# Mutating a nanobody against a Sinomonas helicase-associated domain

The target is a helicase-associated domain-containing protein from Sinomonas, possibly just one domain of it: MDEVMRQRMAREITGLPEPKQPEDQFARILHALADFHERHDRVPEWNAEEASESWLGAWLEAQRAAERSGTLPESRSRMIEEILGAHWA

The starting binder is a nanobody: QVQLQESGGGLVQPGGSLTLSCAASGYSEDTVFEGWFRQAPGKENEGVAAIINDDGAITYADSVKGRFTISRDNAKDTVYLRMNSLKPEDTAIYYCASFELSDSGVLSTAYWGQGTQVTVSS

Co-folded model of the target and the binder:
Amino acid sequence: MDEVMRQRMAREITGLPEPKQPEDQFARILHALADFHERHDRVPEWNAEEASESWLGAWLEAQRAAERSGTLPESRSRMIEEILGAHWA
Amino acid sequence: QVQLQESGGGLVQPGGSLTLSCAASGYSEDTVFEGWFRQAPGKENEGVAAIINDDGAITYADSVKGRFTISRDNAKDTVYLRMNSLKPEDTAIYYCASFELSDSGVLSTAYWGQGTQVTVSS
């Protein structure tokens, strides 16, 4: 992400009086997932040796559990599917 | 800066129960993960239970599902791990952990407590 784009995004966010915690967090974690997948060509593992991979794996497992139980919002399901493919859950 | 302190470990008989606490300070809007890891003698760390900060979603390791419950008291910034039906293989040092995500969405600083010993033995 270049500096101009980062500054523009920061200005847009700071123009709002309160943080958008749920949607902001999902988007930020989804970006981390996409980056991991692009770099490693695999999904992160919950019990990986590196803690940086382990938490992302835990996050993904929580999304899988929600998808299987029918509680994951369809918009979130589609965004993960676009990164990982149709059999991600 | 995040500081974590575990408490509640101890010796318990098989089938017993124990509740661990993790008191936190210094959490920020960048905190994305709060949870528990454990390390048994001679083994690598393994994830036990986690609360994901985007919507409060919870995940458990397969080995503890149905026996352990993680919860959070937001007013006290404290995470709990209720452990029921304890087995000798649950014997380990239990660590509270939290992770922060950078502004760019790339990783993140991990914070760890000092650990609390849980021993399950008859």

The site is mostly helical. The target's Ile29, Trp46, Trp55 and Trp59 offer hydrophobic surface, while its Gln25, Arg28 and Arg76 offer polar partners to the nanobody's three binding loops, CDR1, CDR2 and CDR3. Numbering is sequential along each chain, with no antibody scheme applied.

All structures and binding effects here are model predictions, so experiments might show something different. In each round, a script mutates the best design so far, called the reference, and the variant is compared with it.

## Round 1: p.Ser108Asn

What does a larger polar side chain do in CDR3?

Result: The calculation has no real preference, and the reference stays. Ser108 only grazes target Trp55, and Asn108 finds no lasting partner, so little seems to be at stake.

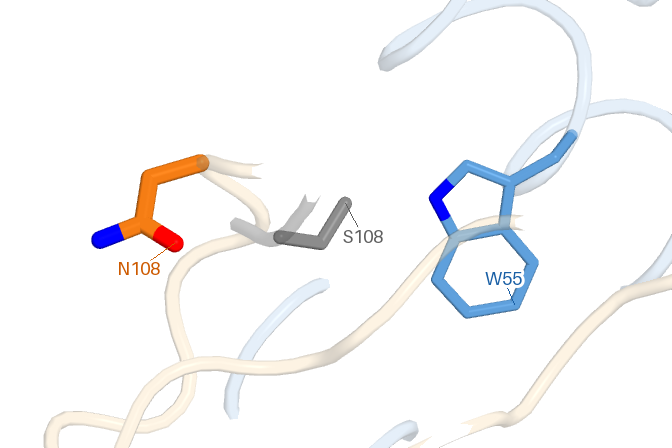
p.Ser108Asn near target Trp55, with the old side chain gray, the new one orange and the target blue. The close-ups each come from a single predicted structure, whose polar contacts are dashed; only those that persist from model to model count as bonds in the text.

## Round 2: p.Asp30Gly + p.Phe33Leu + p.Phe99Tyr

What if two CDR1 residues shrink while CDR3 gains a hydroxyl?

Result: The variant is disfavored by the calculation and dropped. In the reference, Asp30 forms a salt bridge with target Arg28, Phe33 rests on target Trp46 and Trp55, and Phe99 meets target Ala51 and Trp55. The variant cannot be placed reliably. Glycine cannot form that bridge, a plausible cost, but no mutation is isolated.

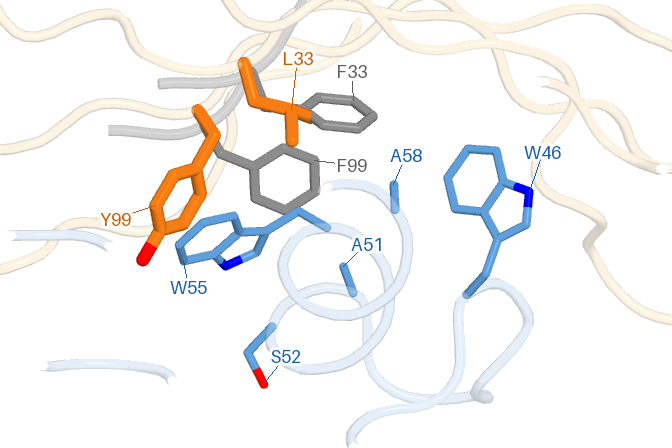
p.Phe33Leu + p.Phe99Tyr overlaid on the reference pose, near target Trp46, Ala51 and Trp55.

## Round 3: p.Glu29Asp + p.Asp30Lys + p.Phe33His

How does CDR1 take a shorter acid, a reversed charge and a more polar ring?

Result: The calculation strongly disfavors the set, and its binding geometry is uncertain. Glu29 starts with a backbone hydrogen bond to target Gln25, which aspartate could preserve. Likelier problems are Lys30 repelling target Arg28 and His33 bringing polarity to the target's tryptophans.

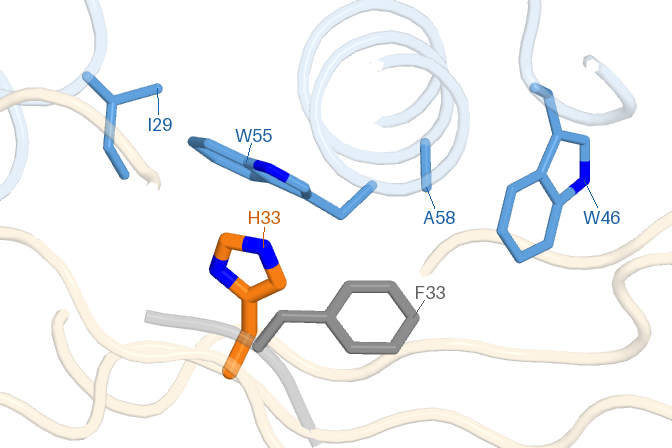
p.Phe33His overlaid on the reference pose, near target Trp46 and Trp55.

## Round 4: p.Asp54Leu + p.Leu101Val + p.Ser104Leu

What follows from making CDR2 and CDR3 more hydrophobic overall?

Result: It is about a tie, so the reference stays. Leu54 gives up a salt bridge with target Arg76 but adds packing against target Pro22 and Phe26. Val101 loses target Ile29, and position 104 still just brushes target His31. Binder Asp103 gains a bridge to target Arg28, so gains and losses may cancel.

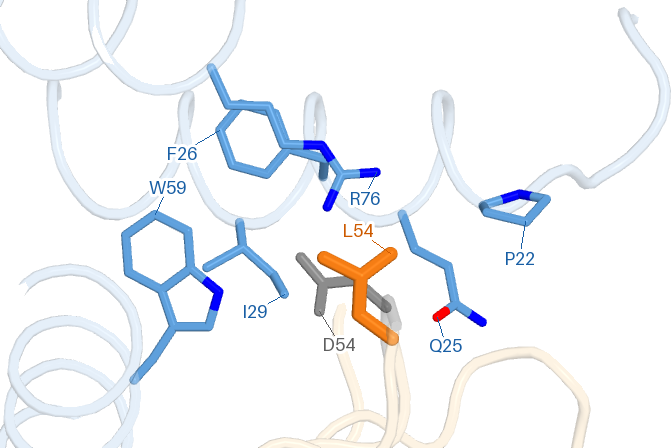
p.Asp54Leu among target Pro22, Gln25, Phe26 and Arg76.

## Round 5: p.Thr59Leu + p.Ser102Ile + p.Leu107Arg

What if two hydroxyl side chains turn hydrophobic and a leucine turns positive?

Result: Neither design is favored, and the mutations are left behind. In CDR2, Leu59 extends its reach to target Glu61, while binder Ser108 settles against target Trp55. These gains may be offset in CDR3, where Ile102 loses a backbone hydrogen bond to target Arg28 and Arg107 leaves target Ser52.

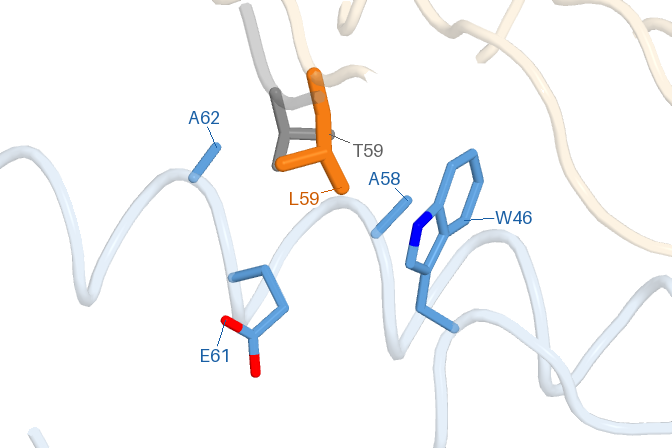
p.Thr59Leu beside target Trp46, Ala58 and Glu61.

## Round 6: p.Phe33Leu

How does this CDR1 leucine fare alone?

Result: It is favored by the calculation and enters the reference. Position 33 moves from target Trp46 and Trp55 to target Ala58. Binder Ile52 and Ala57 now meet target Ala62, and binder Thr59 trades target Ala58 for Glu61, though contacts with target Ser54 and Ala51 are lost. The smaller side chain may let CDR2 sit more snugly. Round 2's setback therefore probably involves its other mutations.

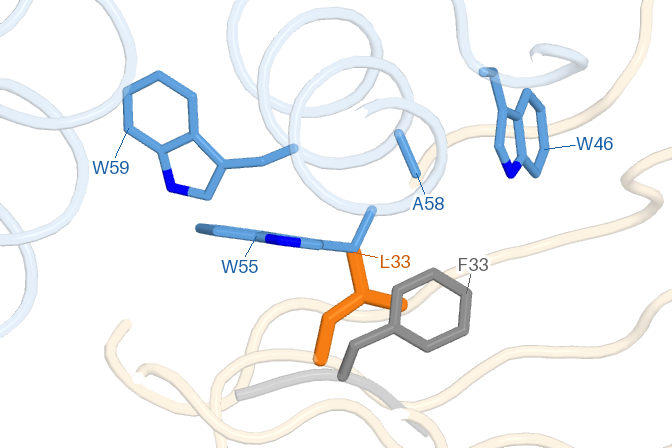
p.Phe33Leu among target Trp46, Trp55, Ala58 and Trp59.

## Round 7: p.Leu101Ile

Does moving a side-chain branch in CDR3 matter?

Result: The calculation strongly favors isoleucine, which is carried forward. Both isomers lie against target Arg28 and Trp55, so their own contacts do not explain the gain. Elsewhere, binder Ser104 gains a backbone hydrogen bond to target His31, and binder Lys65 is no longer near the like-charged target Arg68. Branching closer to the backbone may steady the loop in a useful shape.

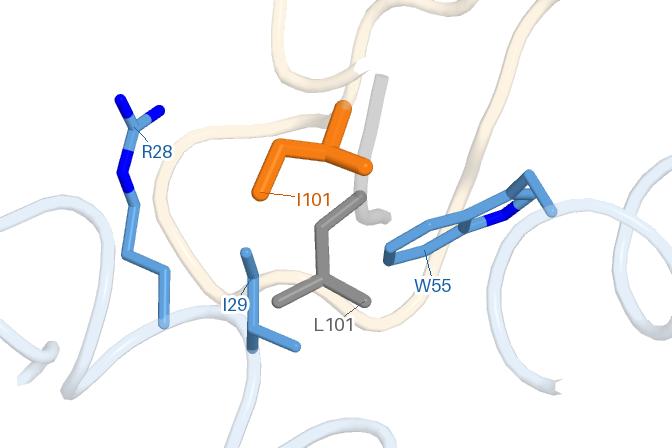
p.Leu101Ile beside target Arg28, Ile29 and Trp55.

## Round 8: p.Val32Ala + p.Ile52Leu + p.Ser104Ala

What comes of one small change in each loop?

Result: This trio is heavily disfavored and discarded. Val32 nestles against target Gln25, Ile29 and Trp55, whereas alanine only skims the first two. Ala104 loses the bond to target His31, and hydrogen bonds to target Arg28 and Trp55 also go. Leu52 retains target Trp59 and Ala62. Thinner packing and fewer CDR3 bonds may both contribute.

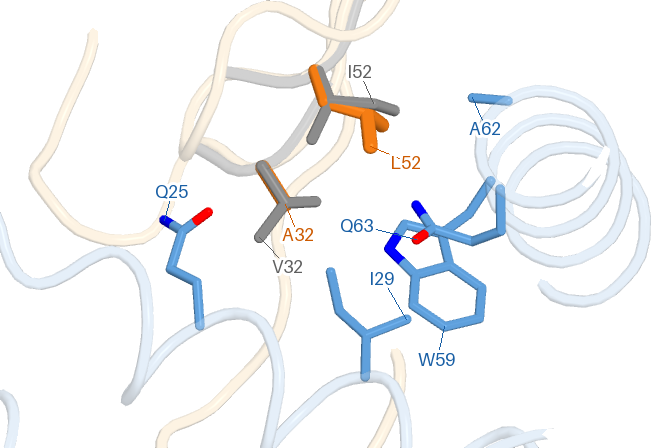
p.Val32Ala + p.Ile52Leu near target Gln25, Ile29 and Trp59, with the old binder overlaid on the new pose.

## Round 9: p.Phe99Tyr

What does a hydroxyl on this CDR3 ring do by itself?

Result: Tyrosine is disfavored by the calculation, so Phe99 stays. The ring keeps target Trp55 but loses target Ala51, while binder Ile101 picks up target Ile29. These small shifts do not clearly explain the outcome.

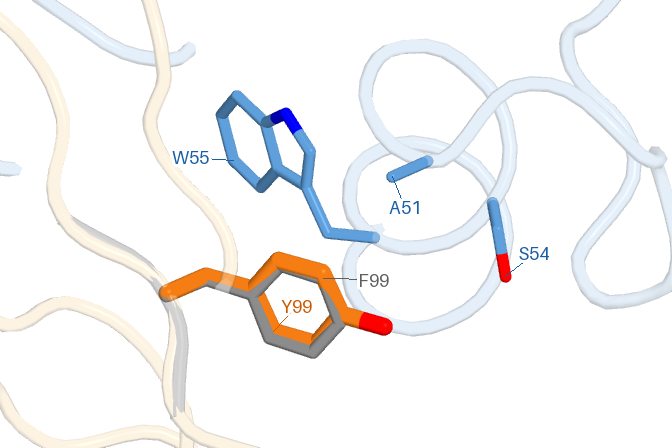
p.Phe99Tyr near target Ala51 and Trp55, with the old binder overlaid on the new pose.

## Round 10: p.Asp103Ser

What happens when CDR3 loses a negative charge?

Result: The calculation is indifferent, and Asp103 remains. It has only glancing contact with target Gln21, Pro22 and Arg28, and serine is similarly peripheral, just brushing that arginine.

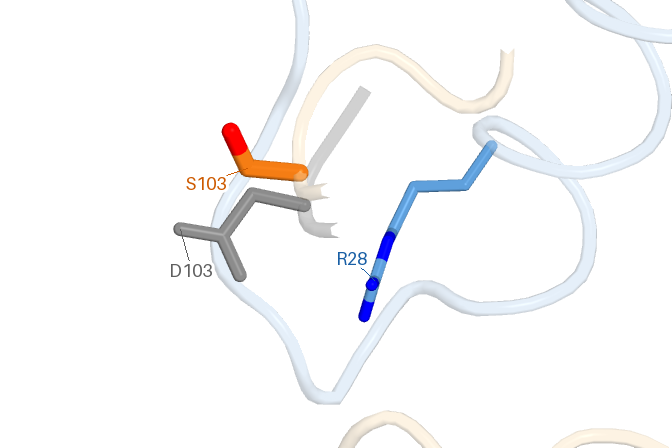
p.Asp103Ser near target Arg28.

## Round 11: p.Glu29Asp

Does the length of this CDR1 acid matter?

Result: The two designs come out about level, leaving the reference unchanged. Both residues make a backbone hydrogen bond to target Gln25, which presumably depends little on side-chain length.

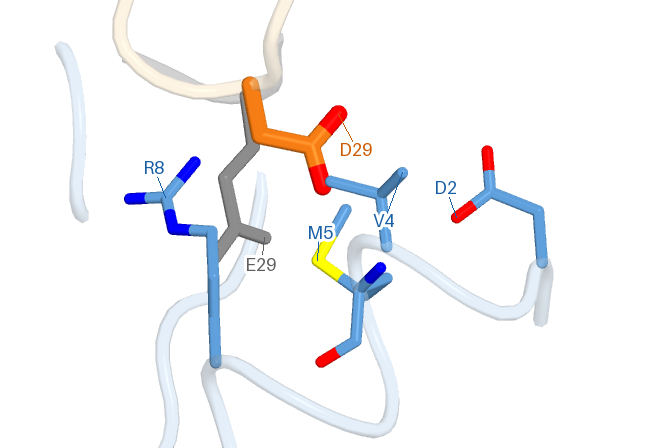
p.Glu29Asp with target Asp2, Val4, Met5 and Arg8, the old binder overlaid on the new pose.

## Round 12: p.Phe99Arg + p.Ser104Arg + p.Ser108Thr

How does CDR3 respond to two arginines and a threonine?

Result: The variant is strongly disfavored, with no trustworthy placement on the target. In the reference, Phe99 and Ser108 both engage target Trp55, and Ser104 bonds to target His31. Long, positive side chains may suit neither that aromatic surface nor nearby target Arg28, though Thr108 could also contribute.

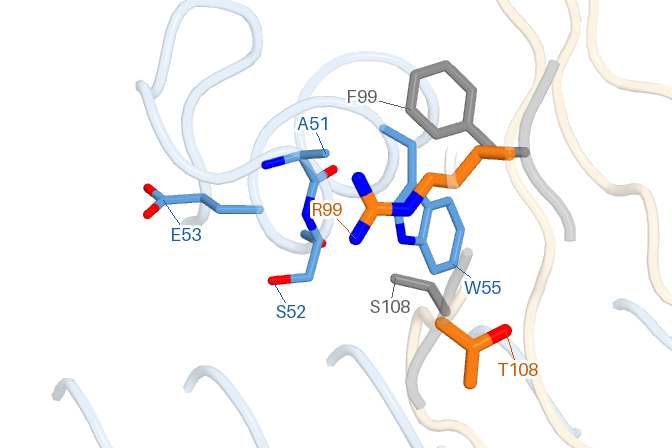
p.Phe99Arg + p.Ser108Thr overlaid on the reference pose, near target Ala51 and Trp55.

## Round 13: p.Glu29Gln + p.Phe99Ile + p.Val106Thr

What if CDR1 loses a charge while CDR3 loses a ring and gains a hydroxyl?

Result: No clear preference emerges, and none of the three is kept. Gln29 adds a hydrogen bond to the backbone of target Glu18 and lies along target Pro19 and Lys20. Ile99 holds target Trp55 but loses Ala51, and Thr106 reaches target Asp35. In this company, position 99 apparently need not be aromatic.

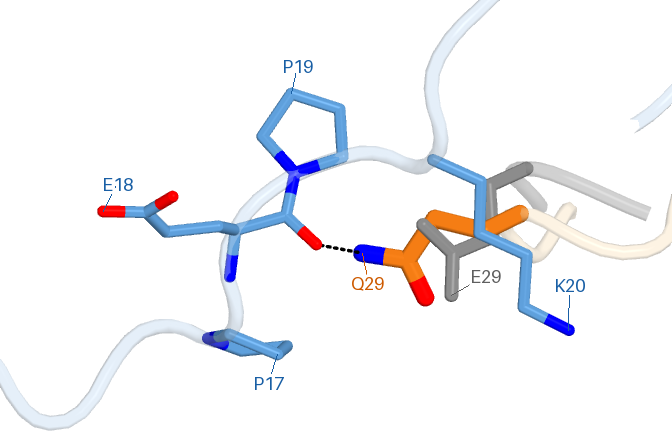
p.Glu29Gln beside target Glu18, Pro19 and Lys20.

## Round 14: p.Glu29Asp + p.Ile52Val + p.Phe99Tyr

How do two earlier mutations behave alongside a smaller CDR2 residue?

Result: The calculation favors the combination, and all three enter the reference. Val52 keeps target Trp59 but releases target Ala62, which binder Ala57 now touches. Binder Leu33 gains target Trp59, and binder Asp30 adds a salt bridge with target Lys20. Asp29 still bonds to target Gln25, and Tyr99 keeps target Trp55 but not Ala51.

Since neither Asp29 nor Tyr99 helps alone, Val52 may be making room for its neighbors. It is not tested separately, however, so the gain belongs to the set.

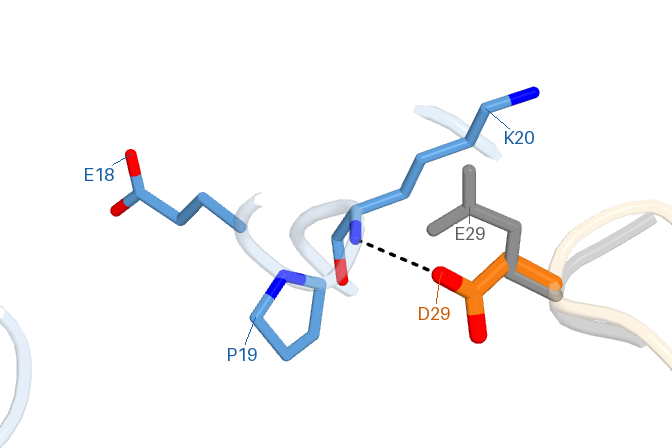
p.Glu29Asp beside target Glu18, Pro19 and Lys20.

## Round 15: p.Asp103Ser

What does this CDR3 serine do in the updated reference?

Result: Again it is neither favored nor disfavored, and Asp103 stays. Aspartate now has a salt bridge with target Lys20 and a backbone hydrogen bond to target Arg28, and serine loses both. They may be redundant, since binder Asp30 pairs with the same two residues.

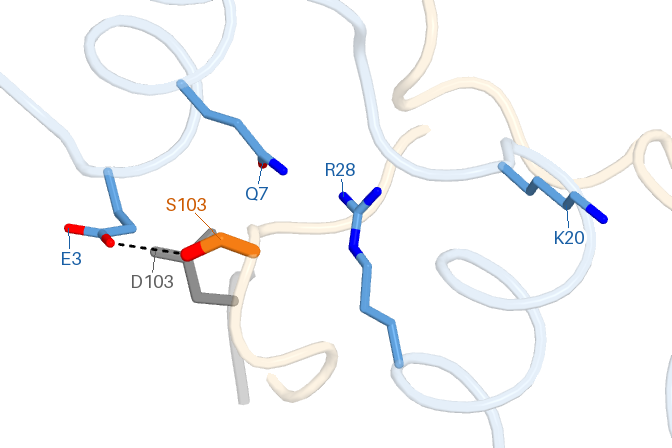
p.Asp103Ser near target Lys20 and Arg28.

## Round 16: p.Asp103Gln

What about a longer, neutral side chain there?

Result: Glutamine roughly matches the reference and is not adopted. It preserves the backbone bond to target Arg28 but not the bridge to target Lys20, again suggesting that this charge is dispensable.

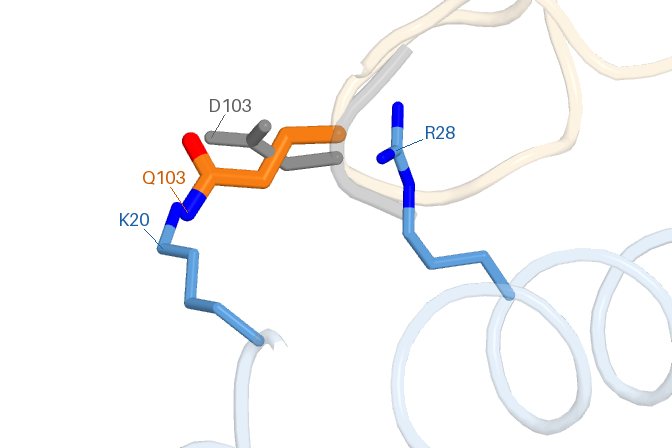
p.Asp103Gln near target Lys20 and Arg28.

## Round 17: p.Tyr99Phe

What happens if this CDR3 ring returns to phenylalanine?

Result: The calculation sees little difference, so Tyr99 remains. Either ring rests on target Trp55. The hydroxyl thus seems unnecessary for round 14's gain, and its penalty in round 9 appears to depend on the surrounding sequence.

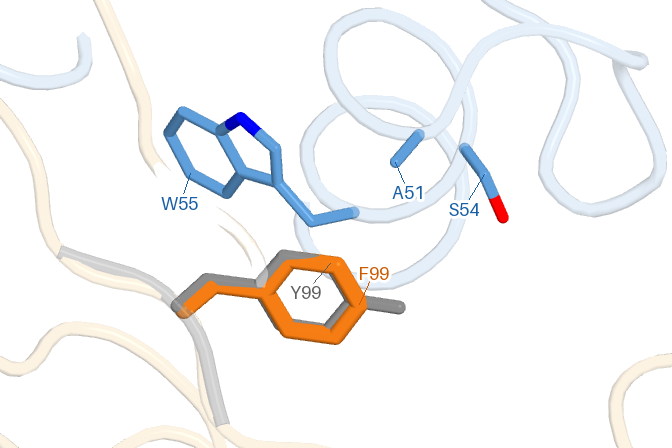
p.Tyr99Phe beside target Ala51, Ser54 and Trp55.

## Round 18: p.Val106Tyr

How does a large aromatic residue fare further along CDR3?

Result: It is about even with valine, which stays. Tyr106 keeps contact with target Asp35 and adds target His31, but binder Asp103 loses its backbone bond to target Arg28. The extra packing brings no net predicted benefit.

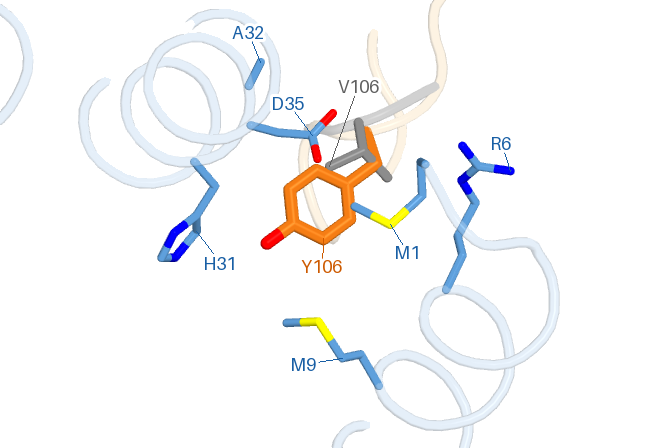
p.Val106Tyr near target His31, Ala32 and Asp35, with the old binder overlaid on the new pose.

## Round 19: p.Val52Leu + p.Ser104Asn + p.Gly105Lys

What follows from enlarging residues in both CDR2 and CDR3?

Result: The calculation disfavors this variant by a wide margin, and it is dropped. The binder shifts, with Leu52 touching target Ala62 in place of binder Ala57. Asn104 loses the bond to target His31, where Lys105 now rests, although Gly105 made only faint contacts. Binder Ser102 loses its bond to target Arg28, and binder Asp103 its bridge to target Lys20. Added bulk may disturb both loops, but the blame cannot be divided.

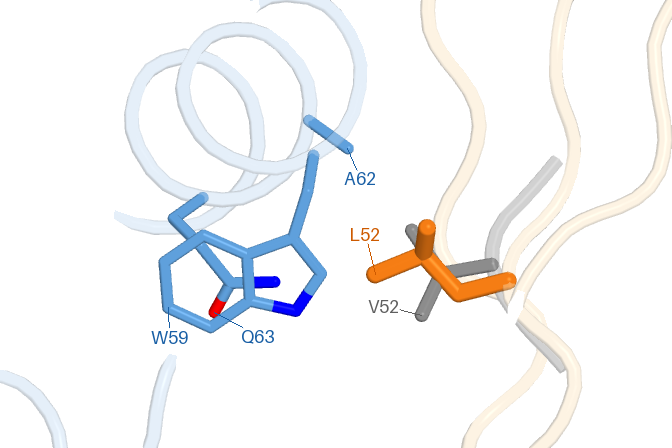
p.Val52Leu beside target Trp59, Ala62 and Gln63.

## The final design: p.Glu29Asp + p.Phe33Leu + p.Ile52Val + p.Phe99Tyr + p.Leu101Ile

The best design is the reference from round 14. The calculation strongly favors it over the start and predicts its interface with confidence.

Its sequence is: QVQLQESGGGLVQPGGSLTLSCAASGYSDDTVLEGWFRQAPGKENEGVAAIVNDDGAITYADSVKGRFTISRDNAKDTVYLRMNSLKPEDTAIYYCASYEISDSGVLSTAYWGQGTQVTVSS

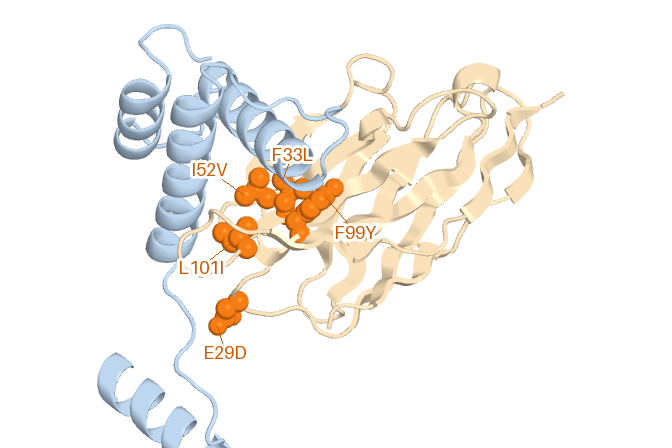
The final complex, with the target pale blue, the binder pale orange and the mutated side chains as orange spheres.

## What this target wants from a binder

The predictions favor carefully shaped hydrophobic side chains around target Trp55 and Trp59. Binder Leu33 and Ile101 have the clearest support, each from a single mutation. Val32 and Val52 complete this patch, though their evidence comes from combinations. Binder position 99 accepts phenylalanine and, in some backgrounds, tyrosine or isoleucine.

Around that core, the favored design sets acids against positive charges: binder Asp30 with target Lys20 and Arg28, and binder Asp54 and Asp55 with target Arg76. Its small Ser102, Ser104 and Ser108 supply hydrogen bonds to target Arg28, His31 and Trp55, respectively. Binder positions 29, 103 and 106 tolerate the alternatives tested alone.

The predictions disfavor combinations that remove or reverse the binder's charge at 30, shrink Val32, put leucine at 52, or add long positive side chains at 99, 104 or 105. These warnings all come from grouped mutations, and Leu33 shows that a member of a disfavored group can still be favored on its own.